# Nanobody designs against a DUF2007 domain-containing protein

Target, a DUF2007 domain-containing protein from *Nitriliruptor* sp.: MLEQPEREQQRVVVIASDQAQADLLVAALQASGIPAAATITTVRLGHEWVQGHAVSVTATDEGLALALLRDLGAPPPPSTDDDPTRR

Starting nanobody, numbered sequentially along the chain: QVQLVESGGGSVQAGGSLRLSCAASGNTFSIIIMGWFRQAPGKEREGVAALNVRGGGTYYADSVKGRFTVSLDNAKNTVYLQMNSLKPEDTALYYCAALSSRPDDGRGGRTLKNYWGQGTQVTVSA

In silico complex, binder last:
């Protein structure tokens, strides 16, 4: 399978507590016109690595998605602002 | 503290119509999204339609666009799914779901909770 380097980068905007919540958060973003997907990924929780239900959008939509999710009361994602390489 | 009760499922011939209802009770003022999901035997659950309660935005899966309509009656806290031009592939157990946002207890912030109904069967025969 060929890599497609022009694919828009995916950004995790929220980690859901389970698949059911992830599906609803995807629906919330989609109802607001923001394409979104949910995947199982490994995330850091304290000193452990655990599986979480990541909801992602394209990099282009990240700012809008985060603003919407913040207005809805979703917790911020655990990764991007804490990544020392991204500031 | 939200309860969802679906109704309106049943059997219908292809080309027919059904209207599903989902009545929400309890702490309904905290609901931000209501939607419909379905699961056919041997398939993964999929989103069918959703409605943003605050802004009125809607989403439909491609397979149902133009045939299904989601709507909300705020006075009754009830979301509807009007299903027209039904096809055998629409046969599934249909679930109502809601996402709520409530204040965290004593921590200042909000907590998301999801609620699901028990499902109502829709069967479409050829």
């Amino acid at each position: 399978m060929l890599e497609q380097p022009e694919r828009e980068q995916q950004r995790v905007v929220v980690i859901a507590s389970d698949q059911a919540q992830a599906d609803l958060l995807v629906a919330a973003l989609q109802a607001s016109g923001i394409p979104a997907a949910a995947t199982i990924t490994t995330v850091r929780l304290g000193h452990e690595w655990v599986q979480g239900h990541a909801v992602s959008v394209t990099a282009t939509d990240e700012g809008l998605a985060l603003a919407l999710l913040r207005d809805l009361g979703a917790p911020p994602p655990p990764s991007t602002d804490d990544d020392p390489t991204r500031r | 503290q939200v309860q969802l009760v679906e109704s309106g499922g049943g059997s219908v011939q292809a080309g027919g119509s059904l209207r599903l209802s989902c009545a929400a009770s309890g702490n309904t003022f905290s609901i931000i999204i209501m939607g419909w999901f379905r699961q056919a035997p041997g398939k993964e659950r999929e989103g069918v339609a959703a409605l943003n309660v605050r802004g009125g935005g809607t989403y439909y899966a491609d397979s149902v666009k133009g045939r299904f309509t989601v709507s909300l009656d705020n006075a009754k806290n009830t979301v509807y799914l009007q299903m027209n031009s039904l096809k055998p592939e629409d046969t599934a157990l249909y679930y109502c779901a809601a996402l709520s946002s409530r204040p965290d207890d004593g921590r200042g912030g909000r907590t998301l909770k999801n609620y699901w109904g028990q499902g109502t069967q829709v069967t479409v025969s050829a």

None of these binders was made or tested, and all structures and binding effects are computed.

## CDR3 and CDR1 at target L72 and A28

In the S101→L design, the predicted interaction with the target was weakened. In the parent (the best design so far), CDR3 residue S101 formed a hydrogen bond to the backbone of target L72. Leucine lay against target L72 and G73, but it has no hydroxyl, and the added packing apparently did not repay the lost bond.

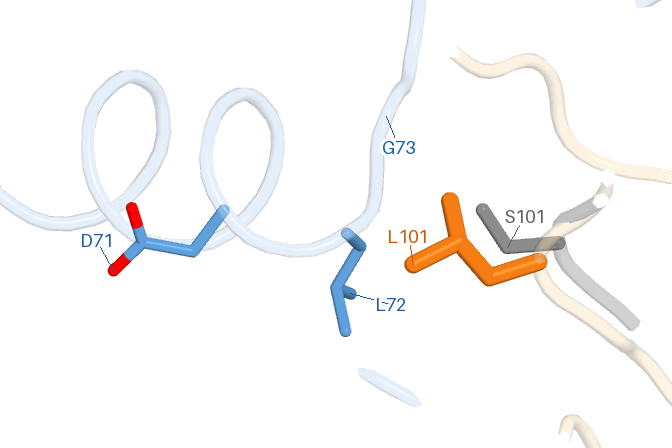
S101→L near target D71, L72 and G73, with the old side chain gray, the new one orange and target residues blue. Each close-up shows one of several predicted models, with close polar atoms joined by dashes; the text counts only contacts that most of the models share.

For L112→I, also in CDR3, modelled binding was essentially unaltered. Leucine had touched target L25, G73 and A74, with a backbone hydrogen bond to target Q21. Isoleucine kept only G73 and A74, a loss of contact that the outcome did not reflect. The parent stayed.

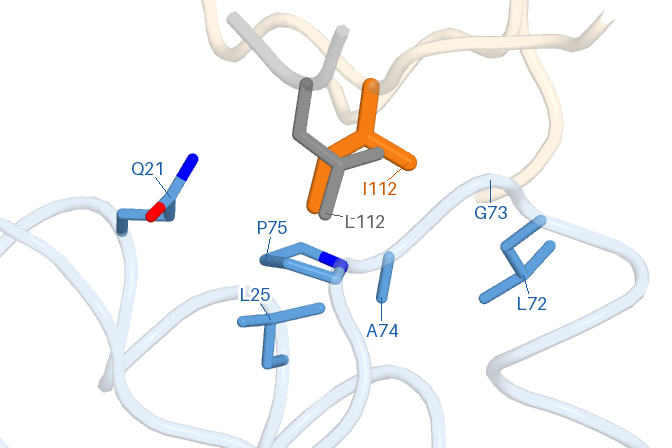
L112→I among target Q21, L25 and L72–P75.

I33→T in CDR1 was predicted to be better and became the parent. Both side chains rested on target A28, where the smaller threonine may have fitted more easily. Binder S101 and L112 now packed against target L72. Meanwhile L112 lost target L25 and its bond to Q21, and binder R110 left target G73.

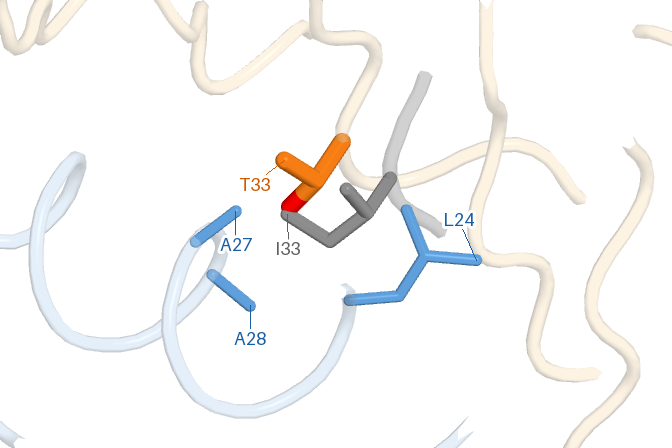
I33→T beside target L24, A27 and A28.

L112→W brought a loss of predicted affinity. Leucine had covered target L72, G73 and A74, whereas tryptophan turned to target V14 and L25 and bonded to Q21 through its backbone. Binder N114 also lost target L24. The large ring probably could not occupy the leucine's place, and new contacts from binder I32 and N52 did not appear to compensate.

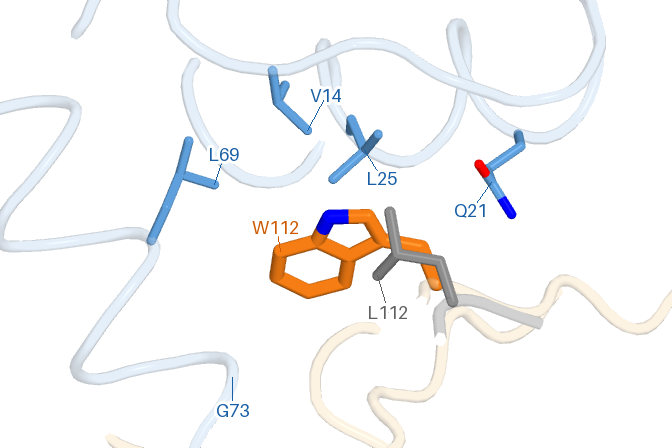
L112→W near target V14, Q21, L25, L69 and G73, with the old binder overlaid on the new pose.

The design combining I32→V and L112→I was expected to bind better and became the parent. In CDR1, valine preserved the contact with target L72. I112 added target L25 to the L72, G73 and A74 patch, forming a plausible hydrophobic bridge across it. L112→I alone had been neutral on an earlier parent, so the gain could not be assigned to either replacement.

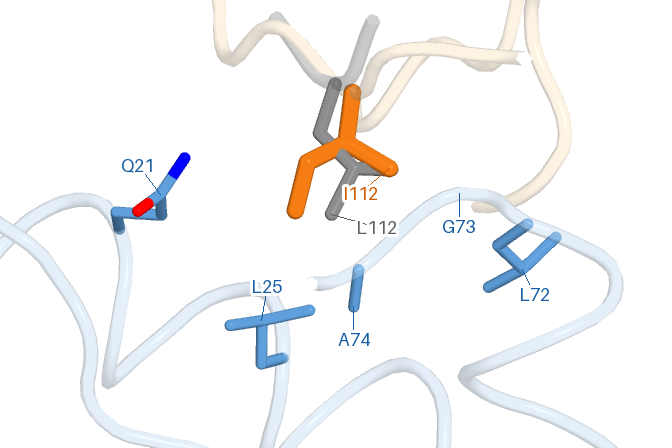
L112→I among target Q21, L25, L72, G73 and A74.

## CDR2 and CDR1 along target A28–A31

With G57→Y in CDR2, the predicted interaction was preserved and the parent was retained. Glycine had only grazed target A31, while tyrosine packed against it. Extra contact with a small alanine, probably at the rim of the site, seemed to be worth little.

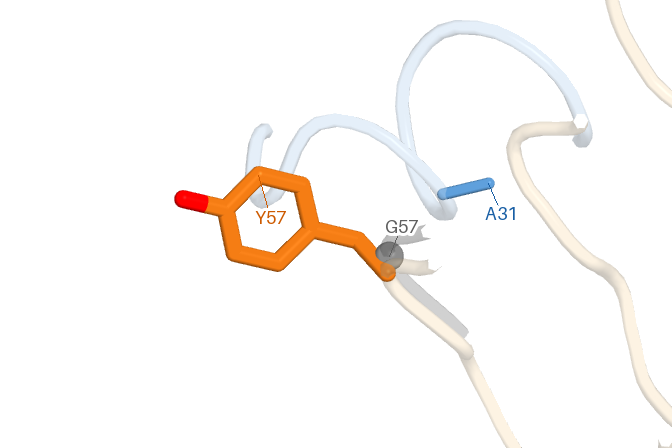
G57→Y beside target A31.

For T33→R, modelled binding was severely impaired. Threonine had sat against target A28, and the arginine design could not be placed reliably on the target. A long, charged side chain was likely hard to accommodate against this largely nonpolar stretch of helix.

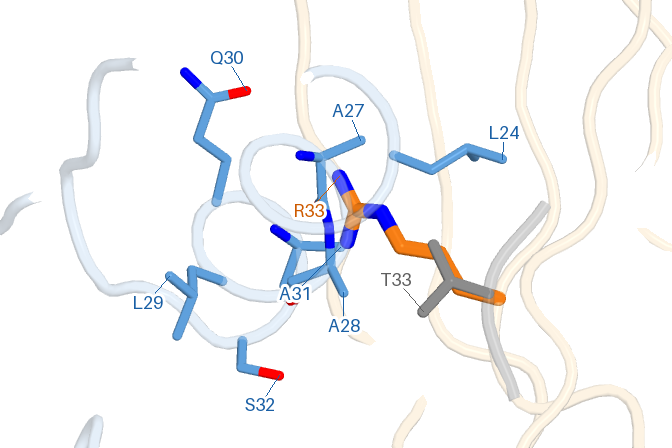
T33→R near target L24 and A27–S32, with the variant overlaid on the parent's pose.

## CDR3 and the CDR2 flank

I112→H was predicted to be far worse. Of isoleucine's partners on the target, histidine kept L25 but lost L72, G73 and A74, and its backbone bonded to Q21. The pose shifted: binder S101 left target L72, while CDR2 gained contacts at target A28 and A31. A polar ring seemed a poor substitute for an aliphatic side chain here.

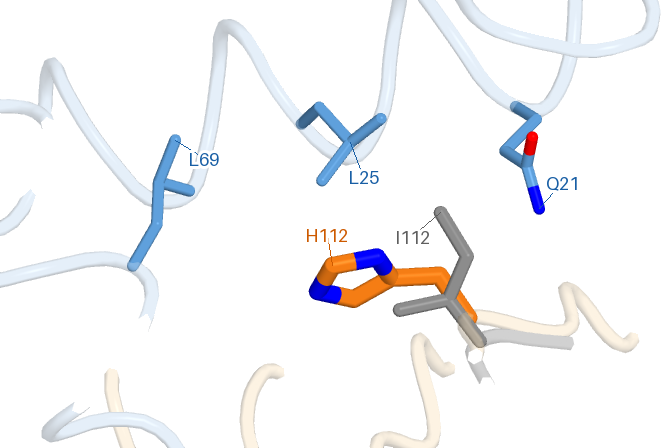
I112→H near target Q21, L25 and L69, with the old binder overlaid on the new pose.

Y59→I together with S101→K gave a large loss of predicted affinity. In CDR2, I59 reached target A27 and A31 as well as Q30, the tyrosine's partner, although binder A50 lost A27. K101 still touched target L72 but lacked serine's hydrogen bond. That loss echoed S101→L, but the two replacements could not be judged separately.

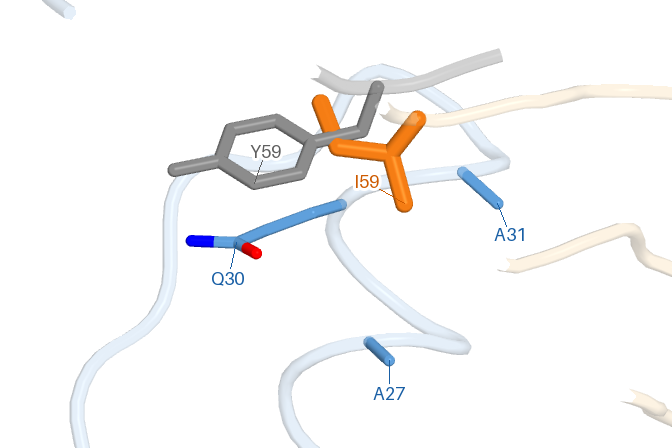
Y59→I beside target A27, Q30 and A31.

The design with T58→I and Y115→R was expected to bind about as well as the parent, which stayed. In CDR2, threonine had brushed target Q30 and A31, and isoleucine brushed only A31. In CDR3, tyrosine had skimmed target L24, and arginine made no lasting contact. Both positions appeared peripheral.

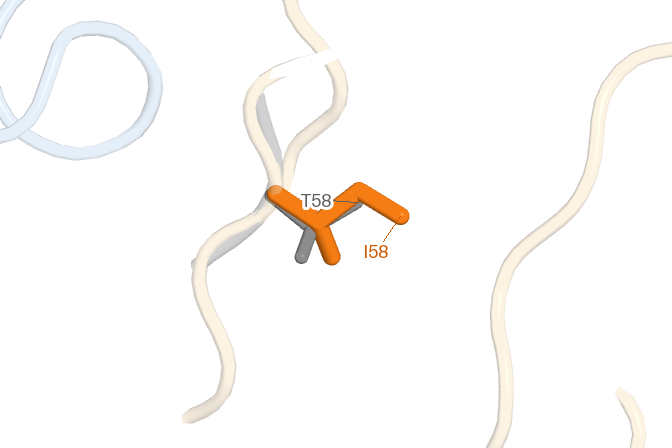
T58→I, with no target residue close enough to be drawn.

In the S101→P design, the predicted interaction was greatly weakened. Proline stayed against target L72 but could not donate serine's hydrogen bond, and its ring may also have constrained CDR3. New bonds from binder N52 to target A28 and from I112 to target Q21 accompanied the change. Packing alone again seemed insufficient at position 101.

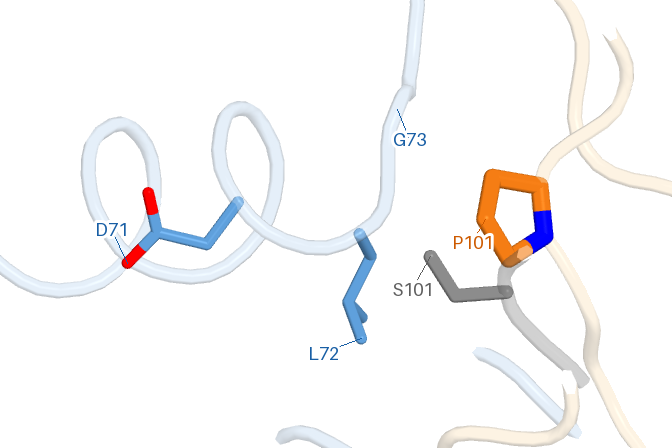
S101→P near target D71, L72 and G73.

## Around target Q21, L24 and A31

For N114→D in CDR3, modelled binding improved, and this design became the parent. Asparagine had packed against target Q21 and L24. Aspartate kept Q21 and formed a hydrogen bond with it, plausibly because a carboxylate is a good acceptor for the glutamine amide. The contacts explained the gain only partly: D114 lay near the like charge of target D18, and both it and binder W116 lost target L24.

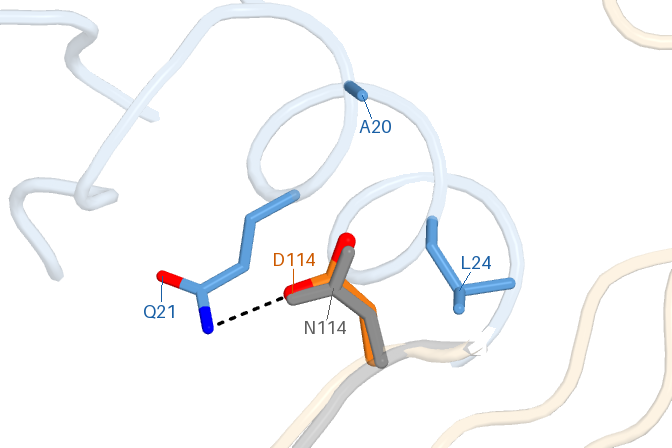
N114→D beside target A20, Q21 and L24.

G57→D made no clear difference to the prediction and was not carried forward. Like glycine, aspartate made only glancing contact with target A31. Having tolerated both an aromatic ring and a charge, this position probably lay mostly in solvent.

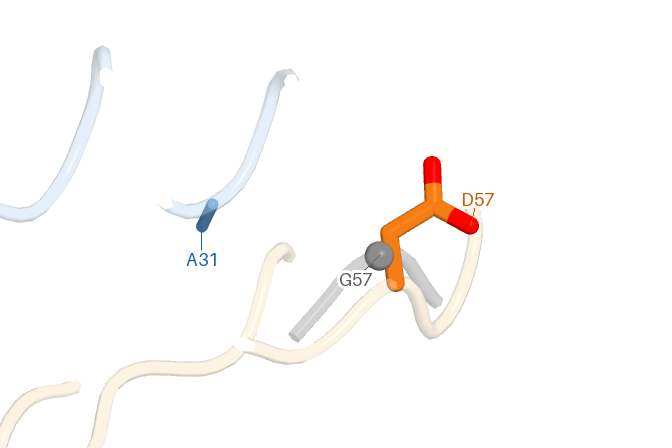
G57→D beside target A31.

L99→D in CDR3 caused a steep fall in predicted affinity. Leucine had nestled against target L24 and L25, and with aspartate no dependable binding arrangement emerged. The replacement presumably removed hydrophobic packing and put a charge where nothing could offset the cost of losing its water.

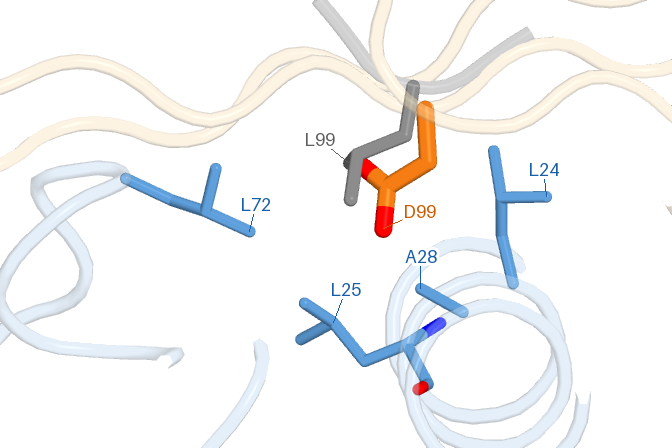
L99→D near target L24, L25, A28 and L72, with the variant overlaid on the parent's pose.

## CDR3 beside target G73

The I112→P design was expected to bind worse. Proline retained target L25 and L72 and bonded to Q21 through its backbone, but gave up G73 and A74. The pose moved, and the hydrogen bonds from binder S101 to target L72 and from D114 to target Q21 disappeared. The short, rigid ring probably could not span the patch as isoleucine had.

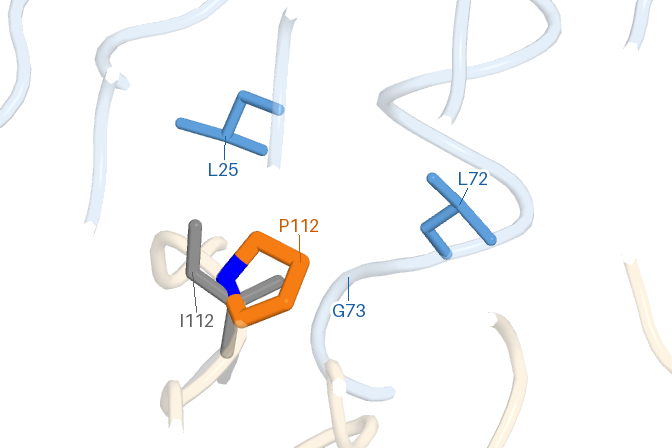
I112→P near target L25, L72 and G73, with the old binder overlaid on the new pose.

With T111→G, the predicted interaction was weakened. Threonine had only lightly touched target L72 and G73. Glycine formed a backbone-to-backbone hydrogen bond with G73, and CDR2 gained contacts at target A28 and A31. These additions did not explain the decline, though glycine may have made CDR3 too flexible.

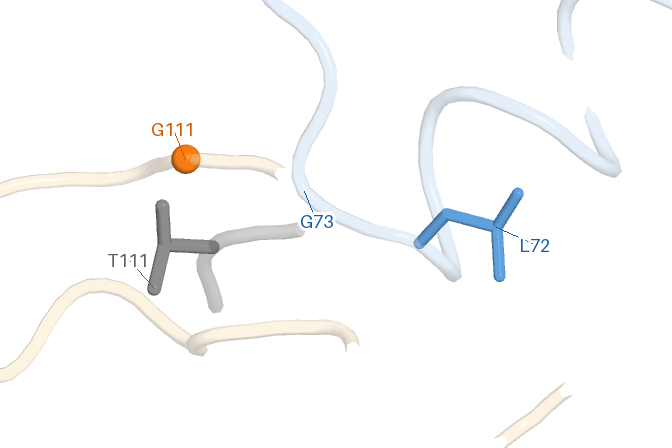
T111→G beside target L72 and G73.

## The complete interface

The best design overall carried I32→V, I33→T, L112→I and N114→D. It had a confidently modelled interface and was predicted to bind far better than the starting nanobody.

Its sequence: QVQLVESGGGSVQAGGSLRLSCAASGNTFSIVTMGWFRQAPGKEREGVAALNVRGGGTYYADSVKGRFTVSLDNAKNTVYLQMNSLKPEDTALYYCAALSSRPDDGRGGRTIKDYWGQGTQVTVSA

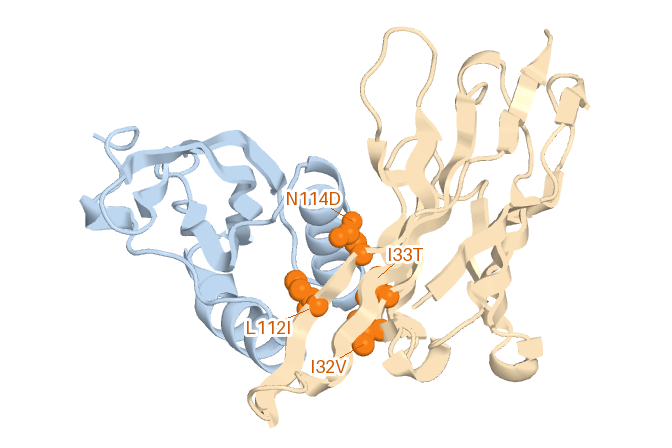
The final complex, with the target pale blue, the binder pale orange and side chains that differ from the start as orange spheres.

The predictions favored nonpolar coverage of target L24 and L25 and the neighboring L72–A74 patch. Binder L99 met both L24 and L25, with F37 and A97 also on L24, while I112 linked L25 to L72–A74 and V32 touched L72. Position 112 suited leucine or isoleucine, and position 33 suited a compact threonine against target A28.

The favored polar residues were binder S101, bonded to the backbone of target L72, and D114, bonded to target Q21. Binder N52 also bonded to target S32, but was never varied. Positions 57, 58 and 115 tolerated the replacements tried without any predicted gain.

The predictions argued against arginine at 33, aspartate at 99, loss of the serine at 101, glycine at 111, and tryptophan, histidine or proline at 112. Extra CDR2 contacts at target A28 and A31 often appeared in designs predicted to be weaker, so keeping CDR3 seated on target L24, L25 and L72–A74 looked more valuable than adding contact there.